# Fitting a minibinder to a bacterial blue copper domain protein

This site asks a binder to cover exposed hydrophobic side chains while satisfying the acidic, basic and amide groups around them. It is built mostly from strands and loops of the target, a bacterial blue (type 1) copper domain-containing protein.

Target sequence: MRTTSILILATSLLTGVAHAADITGTVTLSGTPPAEKPITPLKDDPTCGKFHTEMPMTKFFVVGASKELADVVVMLKGVPAKPAVASAKPVVMDQKGCLYIPQIVAIQTGQKLLVKNSDPTLHNVHTQPAVPANKEENHAQMAGGADLSFSFTAAENFLKFKCDVHTWMFAWVTVVDHPYFAVTGKDGKFTIKDVPPGKYTVTALHRKAAPGGVDKEVDVAASGATADFTLEIK

Starting minibinder, 86 residues: SIAEEMKKILRAIYAILSKINKEIQAQLDPDYEDLYEFDPDDDDEYAGLSEDEKKHKKEQFALIDELRVVNKKMMAVMLMLMALDQ

Modelled complex:
Amino acid sequence: MRTTSILILATSLLTGVAHAADITGTVTLSGTPPAEKPITPLKDDPTCGKFHTEMPMTKFFVVGASKELADVVVMLKGVPAKPAVASAKPVVMDQKGCLYIPQIVAIQTGQKLLVKNSDPTLHNVHTQPAVPANKEENHAQMAGGADLSFSFTAAENFLKFKCDVHTWMFAWVTVVDHPYFAVTGKDGKFTIKDVPPGKYTVTALHRKAAPGGVDKEVDVAASGATADFTLEIK
Amino acid sequence: SIAEEMKKILRAIYAILSKINKEIQAQLDPDYEDLYEFDPDDDDEYAGLSEDEKKHKKEQFALIDELRVVNKKMMAVMLMLMALDQ
């Protein structure tokens, strides 16, 4: 039995070195979202309007044909804090067509967010955090100007980024104090990588459908787990 | 130097404008960003609202207009500070 225990431990170590345990899933929307609206002040702007041949529309809900919901932040709750390593790849957000792209971003505490200006016009990047530990910043960014770099030390959901020059321009950056999160794409899919086996609360946040989040209990095996969410309008 | 004293004054003005900005935003509904897409002069924006809801929405638009003015002043100060750093 003692030799069997050593063999089991060695087998466990080999399986523990194998592929990471991922949480995968799809987020869908139940109900019909409100119609997206024309961003009239953008189109009417003498500079920004020239960047668009068609009327720019809001993207409060980005929904696929099978109700797949984009721009959902999916993350673990109640796990130990772990800031990003210094070598962590920066996340990139651009200002193009007088819009933030993407509009919904997630980063880890200590991870860099680079904000580019691809427009041939002045923007400013004004952060308005709600959590006191996160610093309010406001930086002008000229056409052709250098990338701006931001990082945050505290968790905060949907930290507002805005332009004061172009008042329709908003983006929301969710800062997570650990590495276990993802943002859904147009297919509504997400992958949270490298989750240790265990029982977790997983939350799905959407700025309009579920700003406070929808929780699901997930039991992560050595092989991973699947967690699907359905968010409801109102 | 004159430039350094001007920067001190401009930073103080910016701080005042930032405080006013925050005070205006504190009076706005949580989703006030959506109001930037509405036309306050279009009667259809008020369809189906009670008289109290219409009044509230018009007050929100007025706060957005004040915020636009404050934002323009803050940007002008920021550009002056940038010019003094050259």

All structures and binding changes here are computed predictions, not observations. Each round makes replacements in the binder and is compared with the parent sequence, the best design up to that point.

## Round 1

We try Y to S at position 14, Q to H at 25 and M to V at 74. Y14 and Q25 hydrogen-bond to target N138 and Q128, respectively, and M74 grazes N138. Modelled binding drops, and the parent stays. The variant cannot be placed reliably; lost hydrogen bonds are a plausible cause.

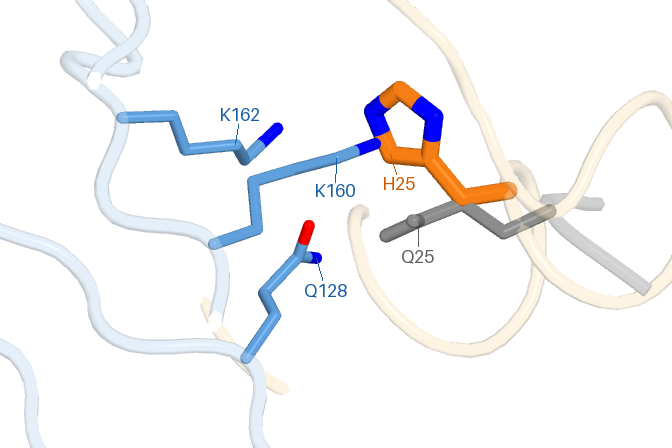
Q to H at position 25, with the old side chain gray, the new one orange, and target Q128, K160 and K162 blue. In every panel, a dashed line is a polar contact in that particular model; the discussion ignores those that don't recur across predictions.

## Round 2

D to N at position 31 and E to L at 33 remove two charges. D31 brushes target R207 and K208, while E33 pairs with K160 and rests against F170 and W172. The replacements leave the binder less sticky in the model, with no dependable pose. Losing acids beside a basic patch may contribute.

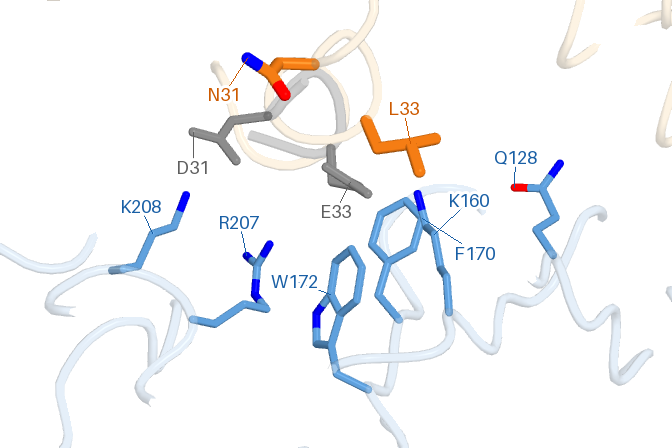
E to L at position 33 and D to N at 31, with target Q128, K160, F170, W172, R207 and K208.

## Round 3

F to D at position 38 removes a loop ring lying against target K37; H to R at 56 changes a helix 3 residue without a lasting partner. The complex is predicted to be about as tight as the parent's, and the parent stays. Neither new residue engages the target, and binder Y36 shifts from target T167 and F170 to T58. The ring seems dispensable here.

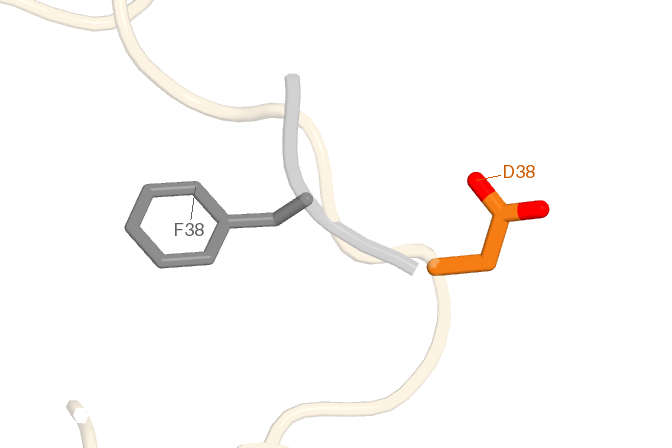
F to D at position 38, with the old binder laid onto the new pose.

## Round 4

L to M at position 79 alters a helix 3 contact with target L122. Predicted affinity stays about the same, so leucine remains. Methionine keeps L122 and reaches target M142, while binder Y36 adds target W168. Either hydrophobic side chain apparently serves.

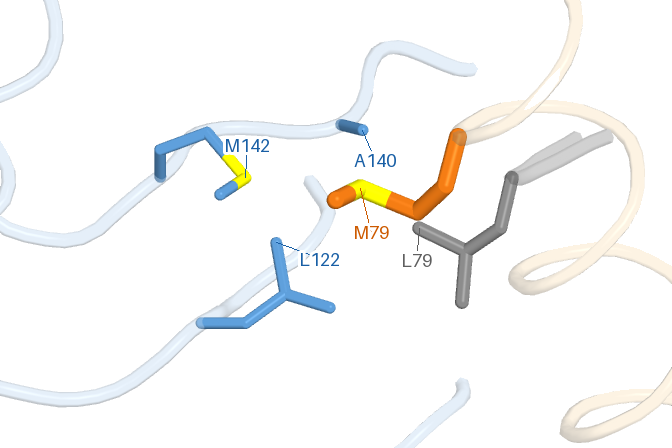
L to M at position 79, with target L122, A140 and M142.

## Round 5

In helix 1 we try K to N at position 22 and Q to D at 25. K22 forms a salt bridge with target E136, and Q25 bonds to target Q128. Computed binding drops. The pose is uncertain, but the shorter side chains may fail to reach those partners.

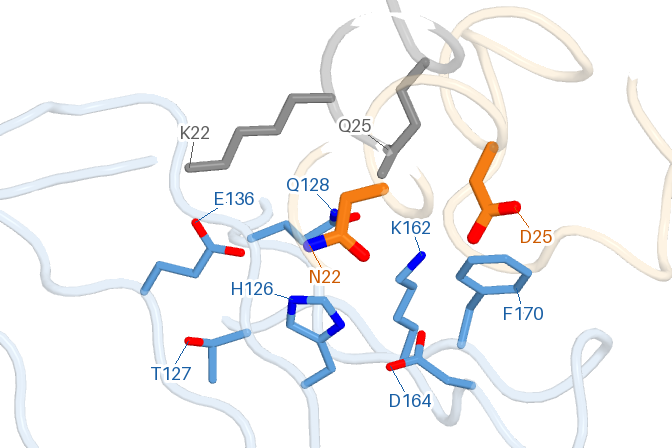
K to N at position 22 and Q to D at 25, laid onto the earlier pose, with target H126, T127, Q128, E136, K162, D164 and F170.

## Round 6

Q to E at position 25 puts a charge on the partner of target Q128. This leaves the modelled binder about as sticky as before, and glutamine stays. Glutamate keeps the hydrogen bond and pairs with target K162, while binder E45 pairs with target K37. The cost of desolvating these charges may offset their attraction.

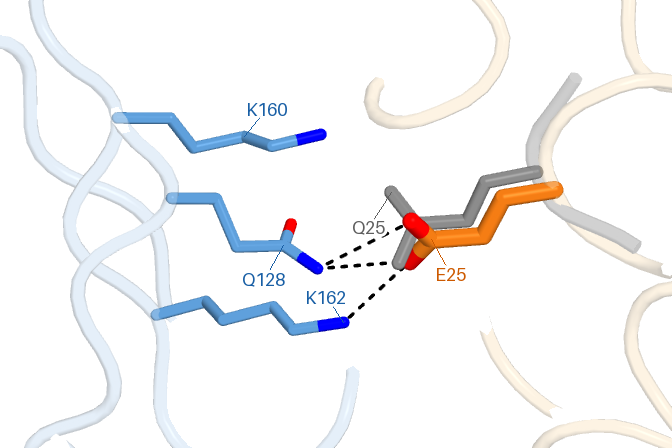
Q to E at position 25, with target Q128, K160 and K162.

## Round 7

The replacements are F to D at position 38, E to Q at 45 and N to F at 71. F38 touches target K37, E45 has no stable partner, and N71 lies against target D164. The predicted complex is weaker, its geometry unresolved. A phenyl ring beside a carboxylate is a suspect, though it is not tested alone.

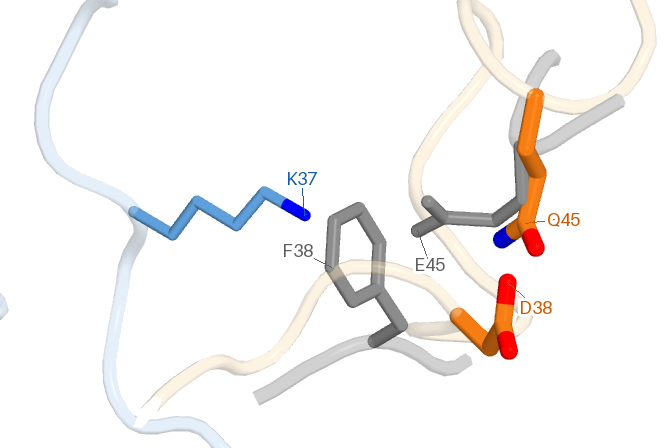
F to D at position 38 and E to Q at 45, with target K37.

## Round 8

Q to K at position 25 and E to H at 33 change the partners of target Q128 and of the K160, F170 and W172 patch. Predicted affinity goes down, and no trustworthy pose emerges. The new lysine might be repelled by target K160 and K162, but the two effects cannot be separated.

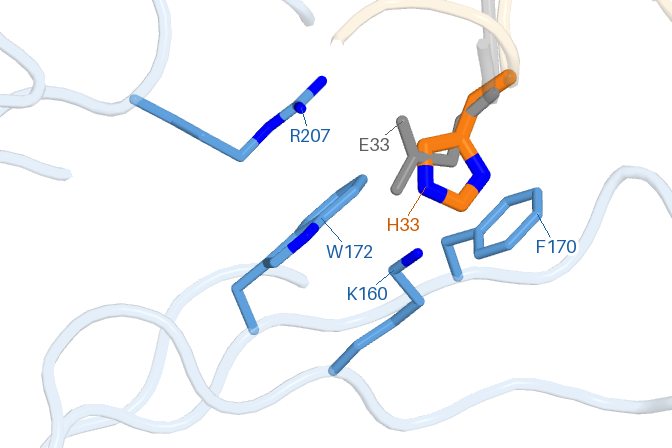
E to H at position 33, laid onto the earlier pose, with target K160, F170, W172 and R207.

## Round 9

We try K to S at position 22, Y to D at 32 and N to Y at 71. K22 pairs with target E136, N71 meets D164, and Y32 skims Q128, K160, K162 and F170. Binding falls in the model. With no reliable structure, a lost salt bridge and another bulky ring at 71 are only candidate explanations.

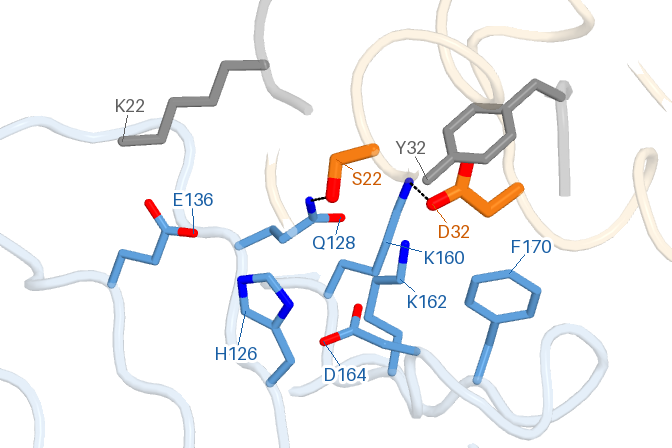
Y to D at position 32 and K to S at 22, with target H126, Q128, E136, K160, K162, D164 and F170.

## Round 10

D to K at position 31 comes with D to N at 34. D34 sits against target F60 and forms salt bridges with R207 and K208, which D31 only brushes. The pair makes the binder less sticky by prediction, so the starting design remains the parent. The pose is unsettled; making this stretch more positive probably suits the basic target loop poorly.

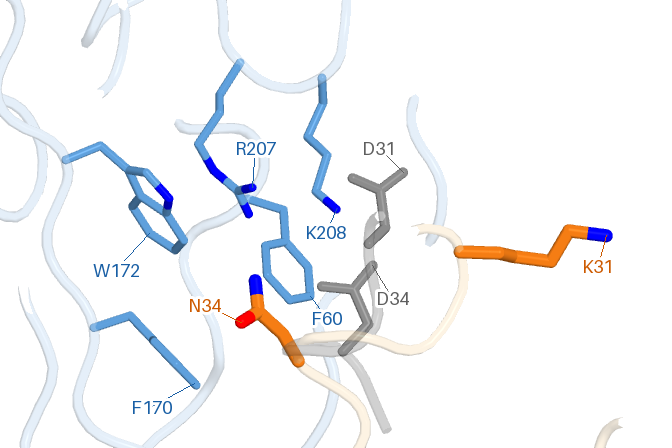
D to N at position 34 and D to K at 31, with target F60, F170, W172, R207 and K208.

## Round 11

E to R at position 33 reverses the helix 2 charge that pairs with target K160 beside F170 and W172. The complex is predicted to be far tighter, and this variant becomes the parent sequence.

R33 makes a backbone hydrogen bond with target K160, despite their neighbouring positive charges. Binder D34 gains packing against target F170, W172 and R207, while binder K22 loses its salt bridge and Y36 leaves target T167 and F170. The interface may be settling differently, but these contacts do not explain so large a gain.

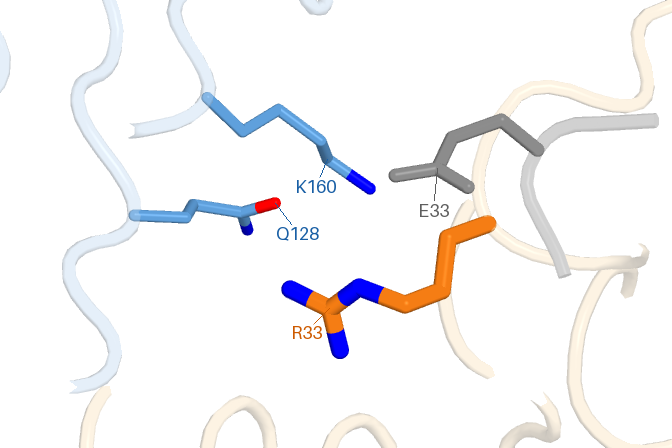
E to R at position 33, with the old binder laid onto the new pose and target Q128 and K160.

## Round 12

E to Q at position 37 neutralizes a helix 2 residue that now only grazes target P38, T40 and P41. Predicted affinity goes down sharply, and glutamate stays. The variant has no dependable pose, and such light contacts do not account for the loss.

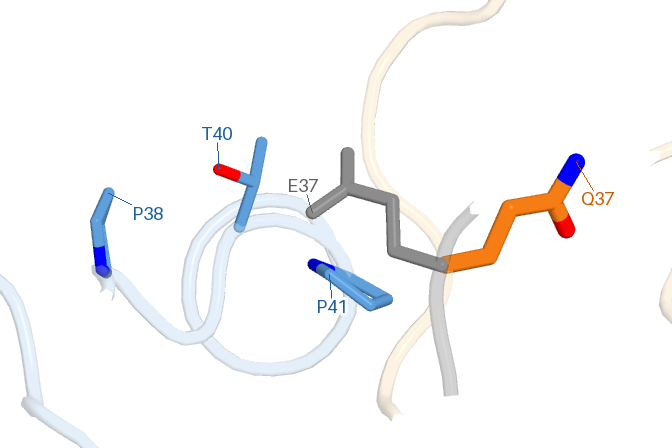
E to Q at position 37, with target P38, T40 and P41.

## Round 13

We try R to S at position 68, where helix 3 leans on target T167. Modelled binding drops, and the parent is kept. Serine scarcely reaches T167, suggesting that arginine's length provides useful packing in this background.

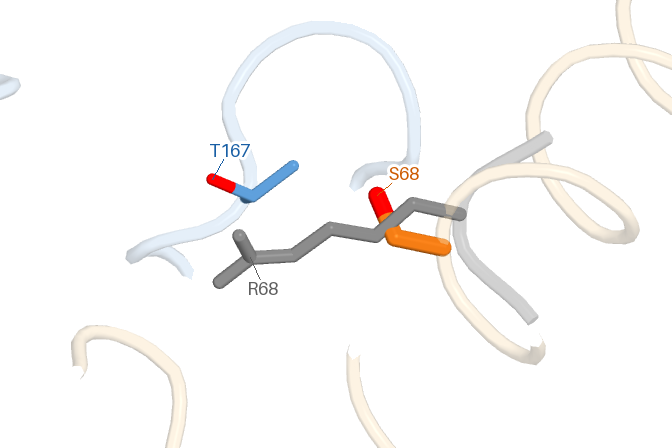
R to S at position 68, with target T167.

## Round 14

S to N at position 18 enlarges a helix 1 residue hydrogen-bonded to target E136. The binder comes out less sticky in the calculation, so serine stays. Asparagine merely brushes E136. Binder K22 and L79 regain target E136 and L122, but D34 loses packing with target R207 and its bridge to K208, and N71 loses a hydrogen bond to target D164. The small hydroxyl probably fits better.

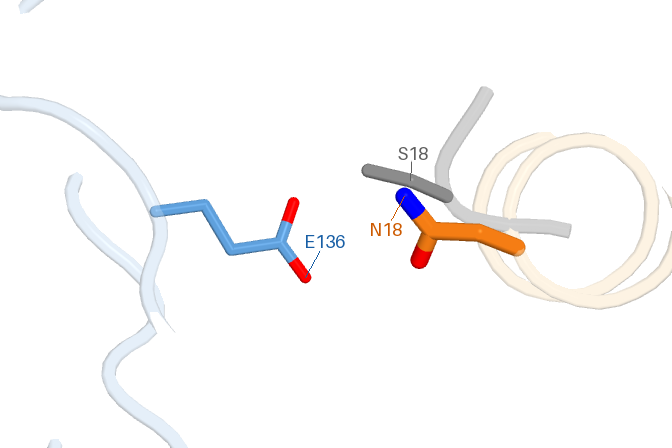
S to N at position 18, with target E136.

## Round 15

The replacements are N to E at position 21, R to S at 68 and M to V at 75. N21 hydrogen-bonds to target Q128, R68 touches T167, and M75 covers L122 and N124. The computed complex is far tighter, and all three pass into the parent sequence.

E21 keeps target Q128 and pairs with K162, although the acidic E136 and D164 are close. V75 nestles against target N124, D164 and V165, while S68 grazes T167. Binder K22, E45 and N71 gain polar links to target E136, K37 and K162, respectively. Since S68 alone is unfavorable, the benefit plausibly involves the other replacements, but neither is isolated.

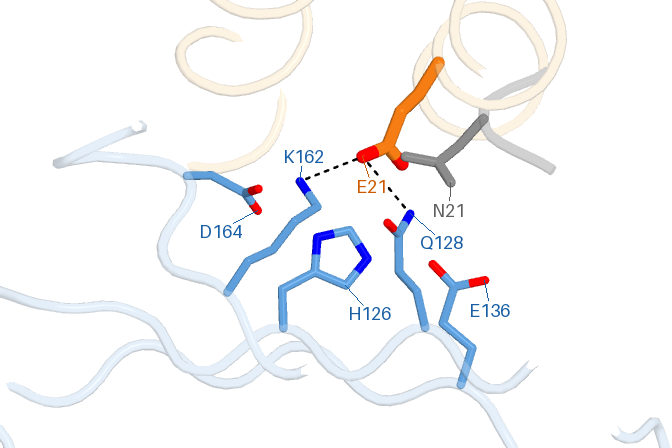
N to E at position 21, with target H126, Q128, E136, K162 and D164.

## Round 16

D to N at position 31 joins R to E at 33 and S to D at 68. D31 now pairs with target R207 and K208, R33 bonds to the backbone of target W168 and lies against F170 and W172, and S68 skims T167. Predicted affinity is about unchanged, and the parent stays. N31 only brushes R207, E33 pairs with target K160 and keeps both rings, and D68 contacts T167. Gains and losses may cancel.

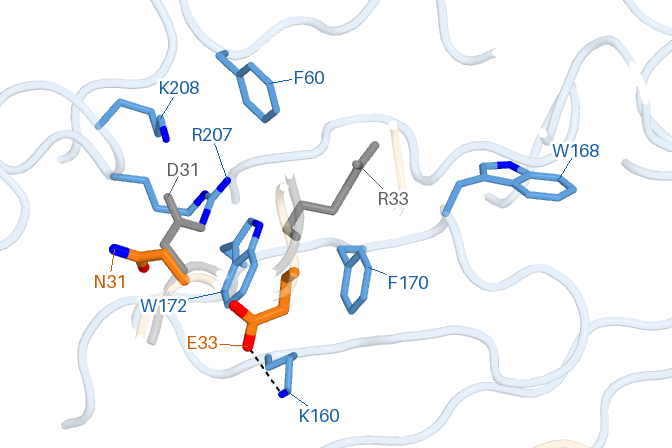
R to E at position 33 and D to N at 31, with target F60, K160, W168, F170, W172, R207 and K208.

## Round 17

We try R to E at position 33 and Y to A at 36. R33 contacts target W168, F170 and W172, and Y36 covers T167, W168 and F170. Modelled binding rises, and both replacements are kept.

E33 pairs with target K160 while retaining F170 and W172, and A36 still touches F170. Binder E37 gains target W168, and F38 gains target K37 and F60. Removing the tyrosine ring may let its neighbours approach, though the credit belongs to the pair.

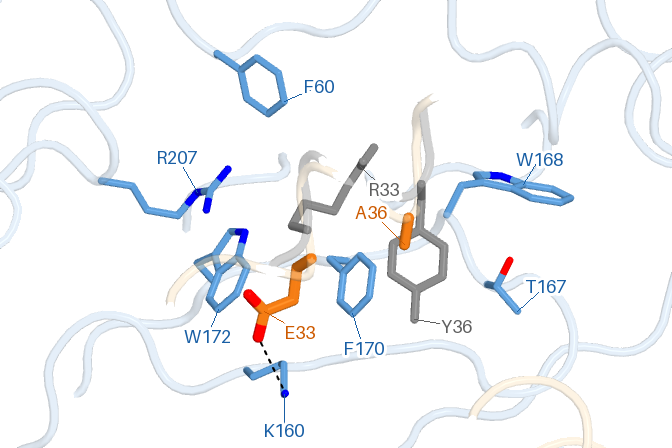
R to E at position 33 and Y to A at 36, with target F60, K160, T167, W168, F170, W172 and R207.

## What this target wants

The round 17 design is the best overall, predicted to bind far better than the start. It differs by E21, A36, S68 and V75.

Final sequence: SIAEEMKKILRAIYAILSKIEKEIQAQLDPDYEDLAEFDPDDDDEYAGLSEDEKKHKKEQFALIDELSVVNKKMVAVMLMLMALDQ

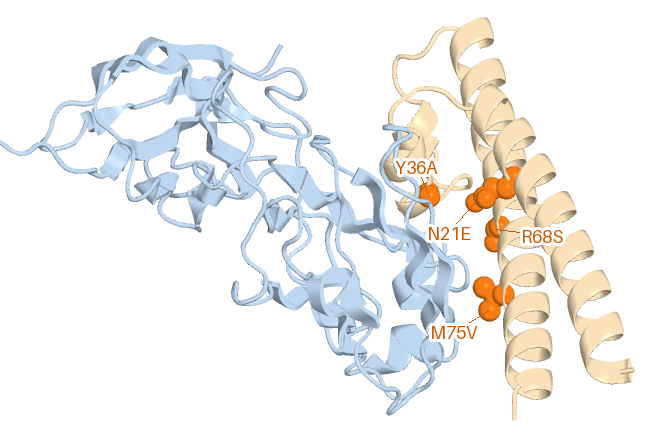
The whole final complex, target pale blue and binder pale orange, with side chains that differ from the start as orange spheres.

On helix 1, the predictions favor polar partners: Y14 for target N138, a small S18 and a basic K22 near target E136, and E21 and Q25 for target Q128, with E21 also reaching K162.

Around helix 2, they favor acids facing the target's basic residues, with D34 at R207 and K208 and E33 at K160. Position 33 accepts glutamate or arginine depending on context, both long enough to lie against target F170 and W172. Alanine suffices at 36 alongside E33, and E37 is worth preserving.

On helix 3, they favor hydrophobic V75, M78, L79 and M82 over the target surface around V165, A140 and L122, with polar N71 beside target K162 and D164.

The predictions argue against neutralizing binder position 37 or putting asparagine at 18. Less firmly, because these replacements come only in combinations, they discourage shortening 14 or 22, removing the charge at 34, and placing an aromatic ring at 71.